The starting design is a 73-residue minibinder that rests its first and third helices against the target, a YdhG-like domain-containing protein from an unclassified Ignavibacteriota bacterium.

Target: MAVKYQFLEEYLETLPINQREIVEELDRYVLNSSDKISFKFSYGLPFYEYIKNVCYINCKKNGVVNLGFWNGKFLKDIPGLEFEGRVMIKAFTYRILEDINEEVLVYSLHEALRLQDEMY

Starting binder: QINEENQEKGEEIMAEYMQADDISDDELEKLAKQMLEIKDSVEPKIIEDFIEEVLSDIKDPELAEEIKKKLKQ

Computed backbone of the complex, before any changes:
Amino acid sequence: MAVKYQFLEEYLETLPINQREIVEELDRYVLNSSDKISFKFSYGLPFYEYIKNVCYINCKKNGVVNLGFWNGKFLKDIPGLEFEGRVMIKAFTYRILEDINEEVLVYSLHEALRLQDEMY
Amino acid sequence: QINEENQEKGEEIMAEYMQADDISDDELEKLAKQMLEIKDSVEPKIIEDFIEEVLSDIKDPELAEEIKKKLKQ
């Protein structure tokens, strides 16, 4: 049975401190990209929706935190944004807070939103 | 009609896909068969997400299209 939470804080309490800090920072960047983005816990993971799914956070047991872009295939030439064995999804990989490249992340989020505005 | 048990199963199918690091074409097809059994009793968004992400990973394009048509019936 997939675990469901209504608020990010419930999910955060399940995480080791280092992953929690990363997730909190990612949540802040995602929500600051637009006041039209909403949080939704789906499929056992934090999801963020604009017109459609934008991105999600996956905390791995090995300590990695992925920020996955739902339609990442269409986000091209972004440093560090890689296919992770998937055809549509691309993800950033973080192990420590300092791995977050603010400039690249903010650009990627804005590009993801721009693409949804163009397509829908 | 949405069925609560089947909605939970649909969520679990997607959770299994999202949590996997490597998932074979055989396992993707097994997930698809499970989703087909419940497709008429889950929220449409789960079906749409499954088609967009899970079926895209199936390497056999004829198989993926066949499953997509059945899911949209």

From helix 1, the binder's Met18 sits among the target's Leu45, Tyr56 and Trp70, while Glu11, Met14 and Ala15 gather around the target's Tyr43. Helix 3 runs past the target's Asn53, Trp70 and the loop from Arg86 to Ile89. Every structure and outcome here is a computed prediction, with no laboratory measurement behind it.

Each variant makes replacements in the binder and is compared with the parent, the best design up to that point.

## Positions 12 and 15

Are tyrosine in place of Glu12 and tryptophan in place of Ala15 harmful or helpful to the complex? Neither; the prediction is roughly neutral. Tyr12 gives up a hydrogen bond to the backbone of the target's Met1, while Trp15 leans on Tyr43 as alanine did. New hydrogen bonds from the binder's Tyr17 and Met18 to Arg86 bring no net gain.

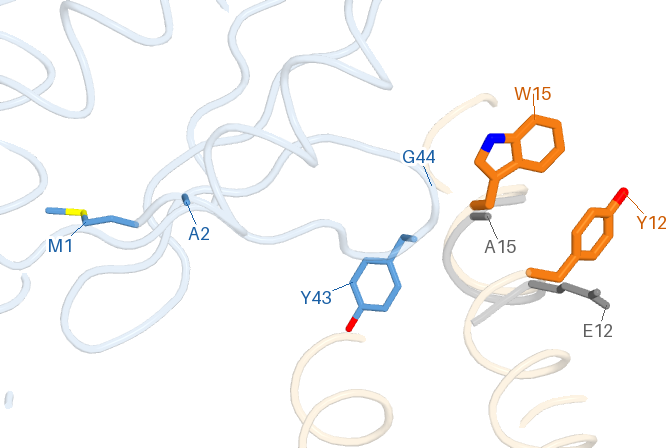
Tyr12 and Trp15 near the target's Met1, Ala2 and Tyr43, with old side chains gray, new ones orange and target residues blue. The close-ups each come from a single predicted structure, whose polar contacts are dashed; the discussion ignores those that don't recur across predictions.

## Positions 11 and 49

Are valine in place of Glu11 and methionine in place of Asp49 likely to reinforce the interaction? No, it is likely badly undermined, and the binder cannot be placed reliably. Both original residues hydrogen-bond to the target's Tyr43, and Asp49 also to Asn53. The hydrophobic newcomers are ill suited to that job, but their effects cannot be separated.

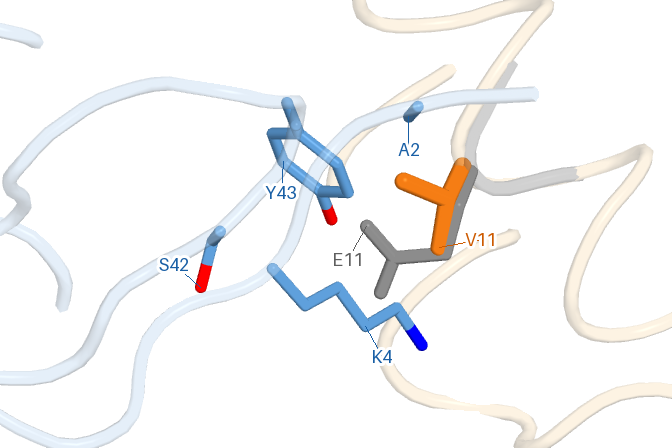
Valine in place of Glu11, laid onto the parent's pose near the target's Lys4, Ser42 and Tyr43.

## Position 17

How does leucine in place of Tyr17 affect predicted affinity? It is strongly detrimental. Tyrosine lies against the target's Arg86 and bonds to it through the backbone, whereas leucine makes no lasting contact. The binder's Ala20 also loses Arg86, and Glu11 loses Tyr43, despite new contacts from Met18 and Gln19. An aromatic face probably supports arginine in a way leucine cannot.

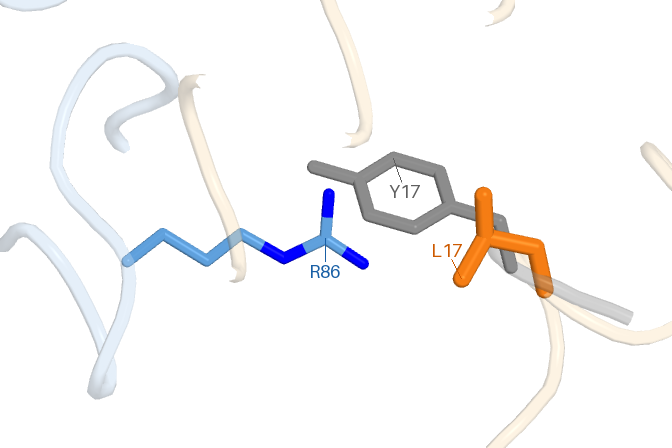
Leucine in place of Tyr17, with the target's Arg86.

## Position 11

Does proline in place of Glu11 harm or help the complex? It is predicted to do great harm, leaving no trustworthy pose. The hydrogen bond to the target's Tyr43 backbone is at stake, and proline, lacking an amide hydrogen, may also disrupt helix 1.

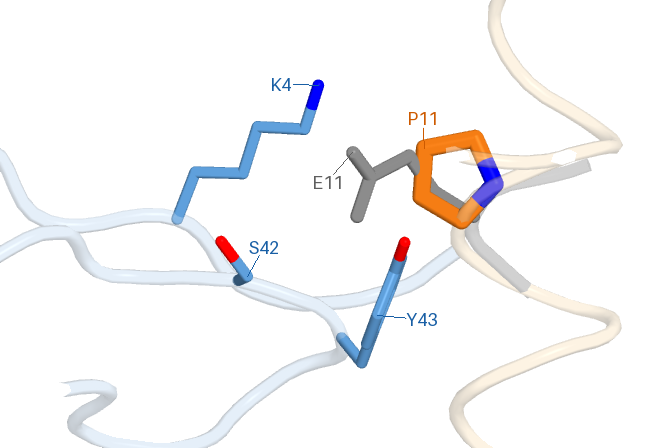
Proline in place of Glu11, laid onto the parent's pose near the target's Ser42 and Tyr43.

## Position 11 again

Is lysine in place of Glu11 likely to reinforce the interaction? No, it is likely left as is. Lysine only grazes the target's Tyr43, so glutamate's hydrogen bond and negative charge seem dispensable. That points to helix disruption as proline's problem, since lysine is comfortable in a helix.

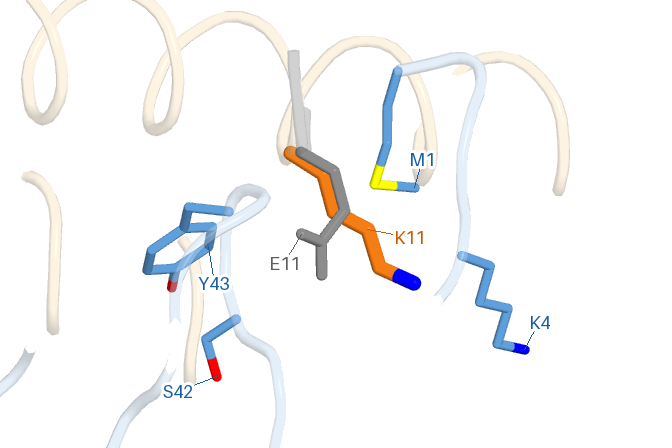
Lysine in place of Glu11, near the target's Lys4, Ser42 and Tyr43.

## Positions 56 and 57

What do valine in place of Ser56 and tryptophan in place of Asp57 do to predicted affinity? They lower it sharply, and no dependable pose emerges. In the parent, Ser56 touches the target's Val87, while Asp57 lies against Arg86 and hydrogen-bonds to the Val87 backbone. Added bulk may crowd this loop, though either replacement could be responsible.

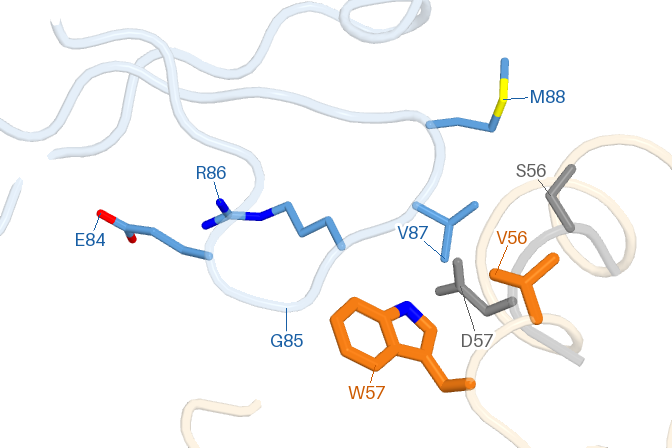
Valine and tryptophan in place of Ser56 and Asp57, by the target's Arg86, Val87 and Met88.

## Position 15

Is glycine in place of Ala15 harmful or helpful? It is predicted to help, and this variant becomes the parent. Glycine hardly reaches the target's Tyr43, but the binder's Met18 gains a backbone hydrogen bond to Arg86, and Gln19 meets Leu45. The helix may settle differently without the methyl group. Size alone is no explanation, since tryptophan was tolerated here alongside Tyr12.

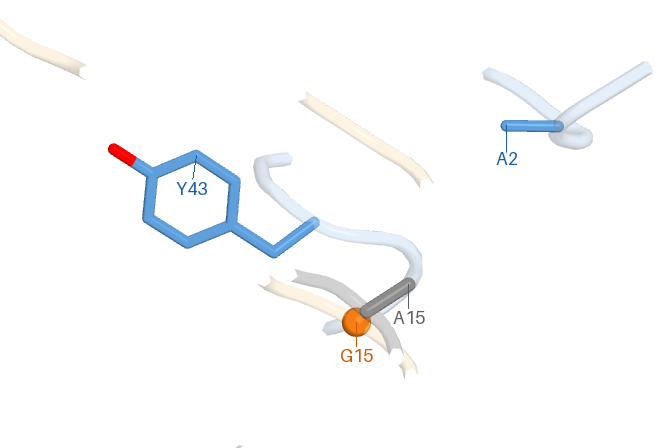
Glycine in place of Ala15, near the target's Ala2 and Tyr43.

## Position 49

Is alanine in place of Asp49 likely to strengthen the interaction? No, it is likely much weakened. Alanine still touches the target's Trp70 but loses the hydrogen bonds to Tyr43 and Asn53. The binder's Lys45 also lets go of Asn53, and Glu52 of Trp70 and Asn71, suggesting that aspartate positions this whole stretch of helix 3.

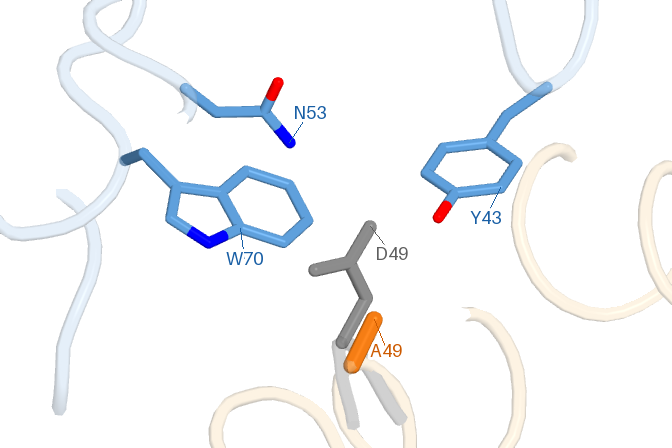
Alanine in place of Asp49, with the target's Tyr43, Asn53 and Trp70.

## Position 18

Is leucine in place of Met18 enhancing, neutral or detrimental for affinity? It is predicted to be enhancing, and is carried forward. Leucine keeps the target's Tyr43, Leu45, Tyr56 and Trp70, along with the backbone bond to Arg86, and trades Ile89 for Phe47. Its branched, less flexible side chain probably fits this largely aromatic pocket better.

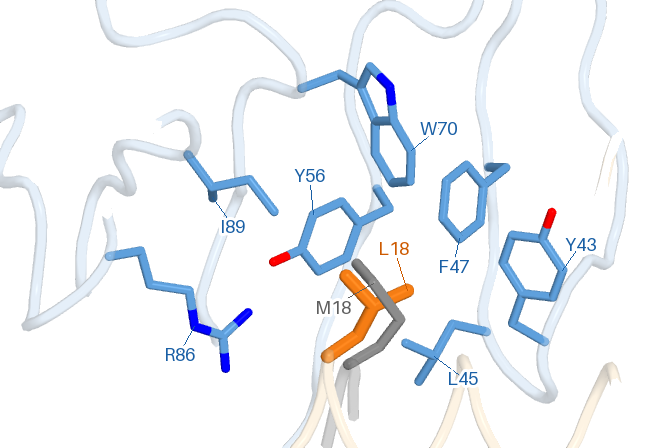
Leucine in place of Met18, among the target's Tyr43, Leu45, Phe47, Tyr56 and Trp70.

## Position 52

Does lysine in place of Glu52 harm or help the complex? Neither, in the prediction. A hydrogen bond to the target's Trp70 gives way to one with Asn71 and a contact with Met88. The binder's Lys45 and Asp49 both lose their bonds to Asn53, which therefore look negotiable.

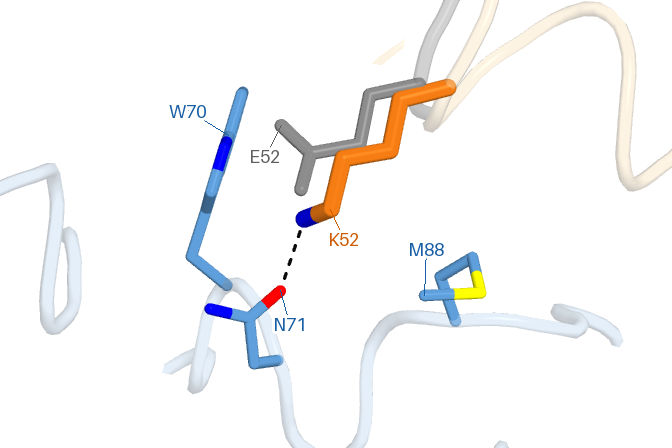
Lysine in place of Glu52, beside the target's Trp70, Asn71 and Met88.

## Positions 15 and 49

Are leucine in place of Gly15 and methionine in place of Asp49 likely to reinforce the interaction? No, it is likely severely undermined. The binder adopts another pose, with Leu15 against the target's Tyr43, Phe47, Tyr56 and Trp70, and Met49 without a stable partner. Losing aspartate is a plausible cause, given the alanine variant, but leucine may contribute.

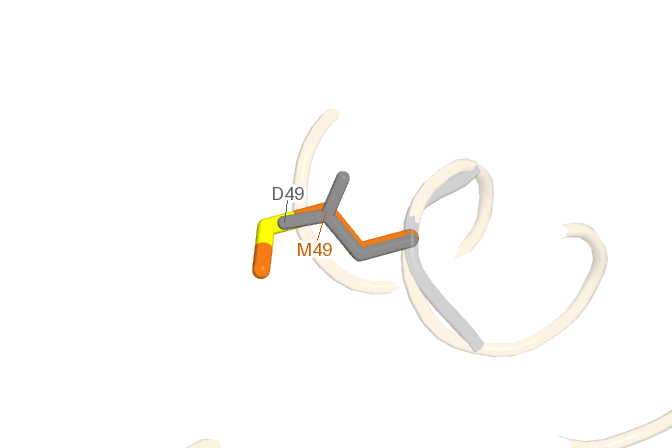
Methionine in place of Asp49, with the parent laid onto the new pose and no target residue close enough to draw.

## Position 57

How does tyrosine in place of Asp57 affect predicted affinity? It is strongly detrimental. Tyrosine spreads over the target's Gly85, Arg86 and Val87, and the hydrogen bond moves from the backbone of Val87 to that of Gly85. Broader contact apparently cannot replace a small acidic group beside the positively charged Arg86.

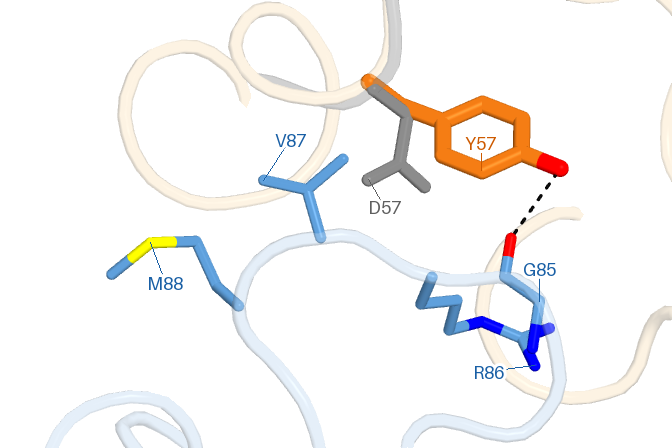
Tyrosine in place of Asp57, along the target's loop from Gly85 to Met88.

## Position 12

Is alanine in place of Glu12 harmful or helpful? Neither; it is modelled as about neutral. In this parent, glutamate only brushes the target's Met1 and Ala2, so there seems little to lose when alanine falls out of reach.

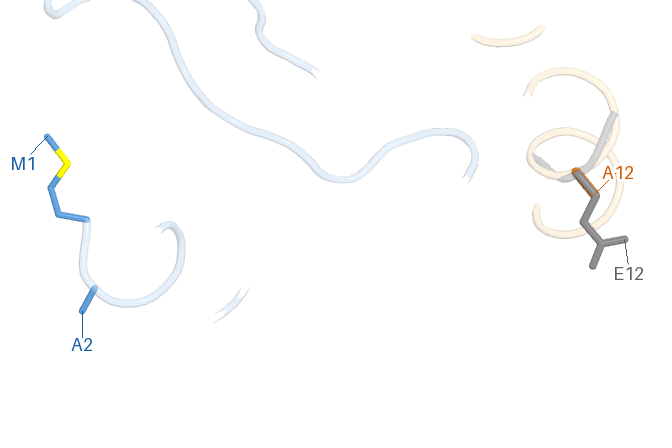
Alanine in place of Glu12, near the target's Met1 and Ala2.

## Positions 4 and 53

Are proline in place of Glu4 and isoleucine in place of Glu53 likely to reinforce the interaction? Yes, it is likely reinforced, and both pass to the new parent. Position 4 has no persistent target contact before or after. Ile53 gives up a hydrogen bond to the target's Trp70 but nestles against Trp70, Ile89 and now Met88. Swapping a charge for a hydrophobic group suits that greasy patch, although neither replacement is tested alone.

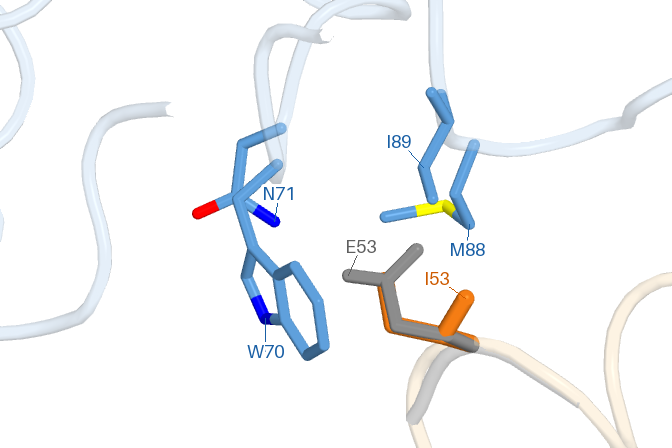
Isoleucine in place of Glu53, with the target's Trp70, Met88 and Ile89.

## Positions 8 and 52

What do leucine in place of Glu8 and tryptophan in place of Glu52 do to predicted affinity? Very little. Leu8 firms up a faint contact with the target's Ala2. Trp52 keeps the hydrogen bond to Asn71, loses the one to Trp70, and covers Trp70, Phe74, Met88 and Met119. The contacts do not explain why this extra surface earns nothing.

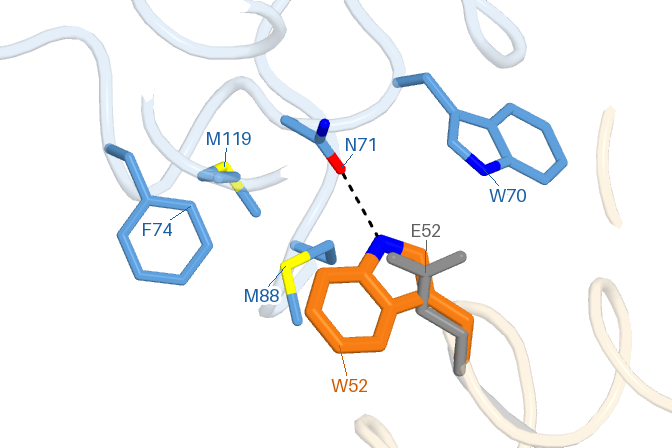
Tryptophan in place of Glu52, among the target's Trp70, Asn71, Phe74, Met88 and Met119.

## Position 52 again

Does leucine in place of Glu52 harm or help the complex? Neither; the prediction hardly moves. Leucine forfeits the hydrogen bonds to the target's Trp70 and Asn71, and only skims those residues and Met88. With acidic, basic, aromatic and aliphatic side chains all tolerated, this position appears to carry little weight.

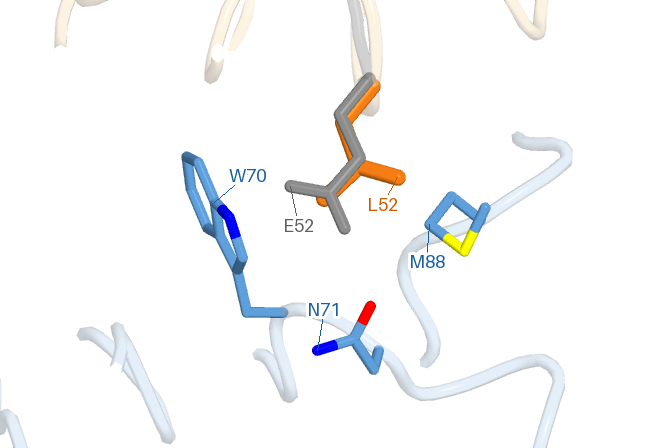
Leucine in place of Glu52, near the target's Trp70, Asn71 and Met88.

## What this target wants

The best design overall carries Pro4, Gly15, Leu18 and Ile53. Its predicted binding is far better than the starting design's, and its interface is modelled with confidence.

Final binder: QINPENQEKGEEIMGEYLQADDISDDELEKLAKQMLEIKDSVEPKIIEDFIEIVLSDIKDPELAEEIKKKLKQ

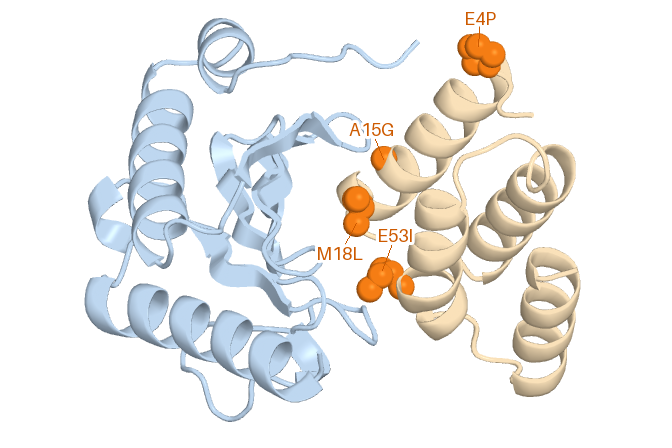
The final complex, with the target pale blue, the binder pale orange and side chains that differ from the start as orange spheres.

The predictions favor a hydrophobic center held between specific anchors. At the center, leucine at binder position 18 fills the pocket formed by the target's Tyr43, Leu45, Phe47, Tyr56 and Trp70. Glycine is preferred to alanine at position 15. Isoleucine at 53 suits the target's Trp70, Met88 and Ile89, though it shares its gain with Pro4.

The anchors are the binder's aromatic Tyr17 against Arg86, Asp49 hydrogen-bonding to Tyr43, and Asp57 bonding to the Val87 backbone. The binder's Asp21 also forms a salt bridge with the target's Lys60, but its importance is untested.

Positions 12 and 52 accept varied side chains, and 11 accepts lysine as well as glutamate. The predictions argue against proline at 11, leucine at 17, hydrophobic replacements at 49 and bulky aromatics at 57.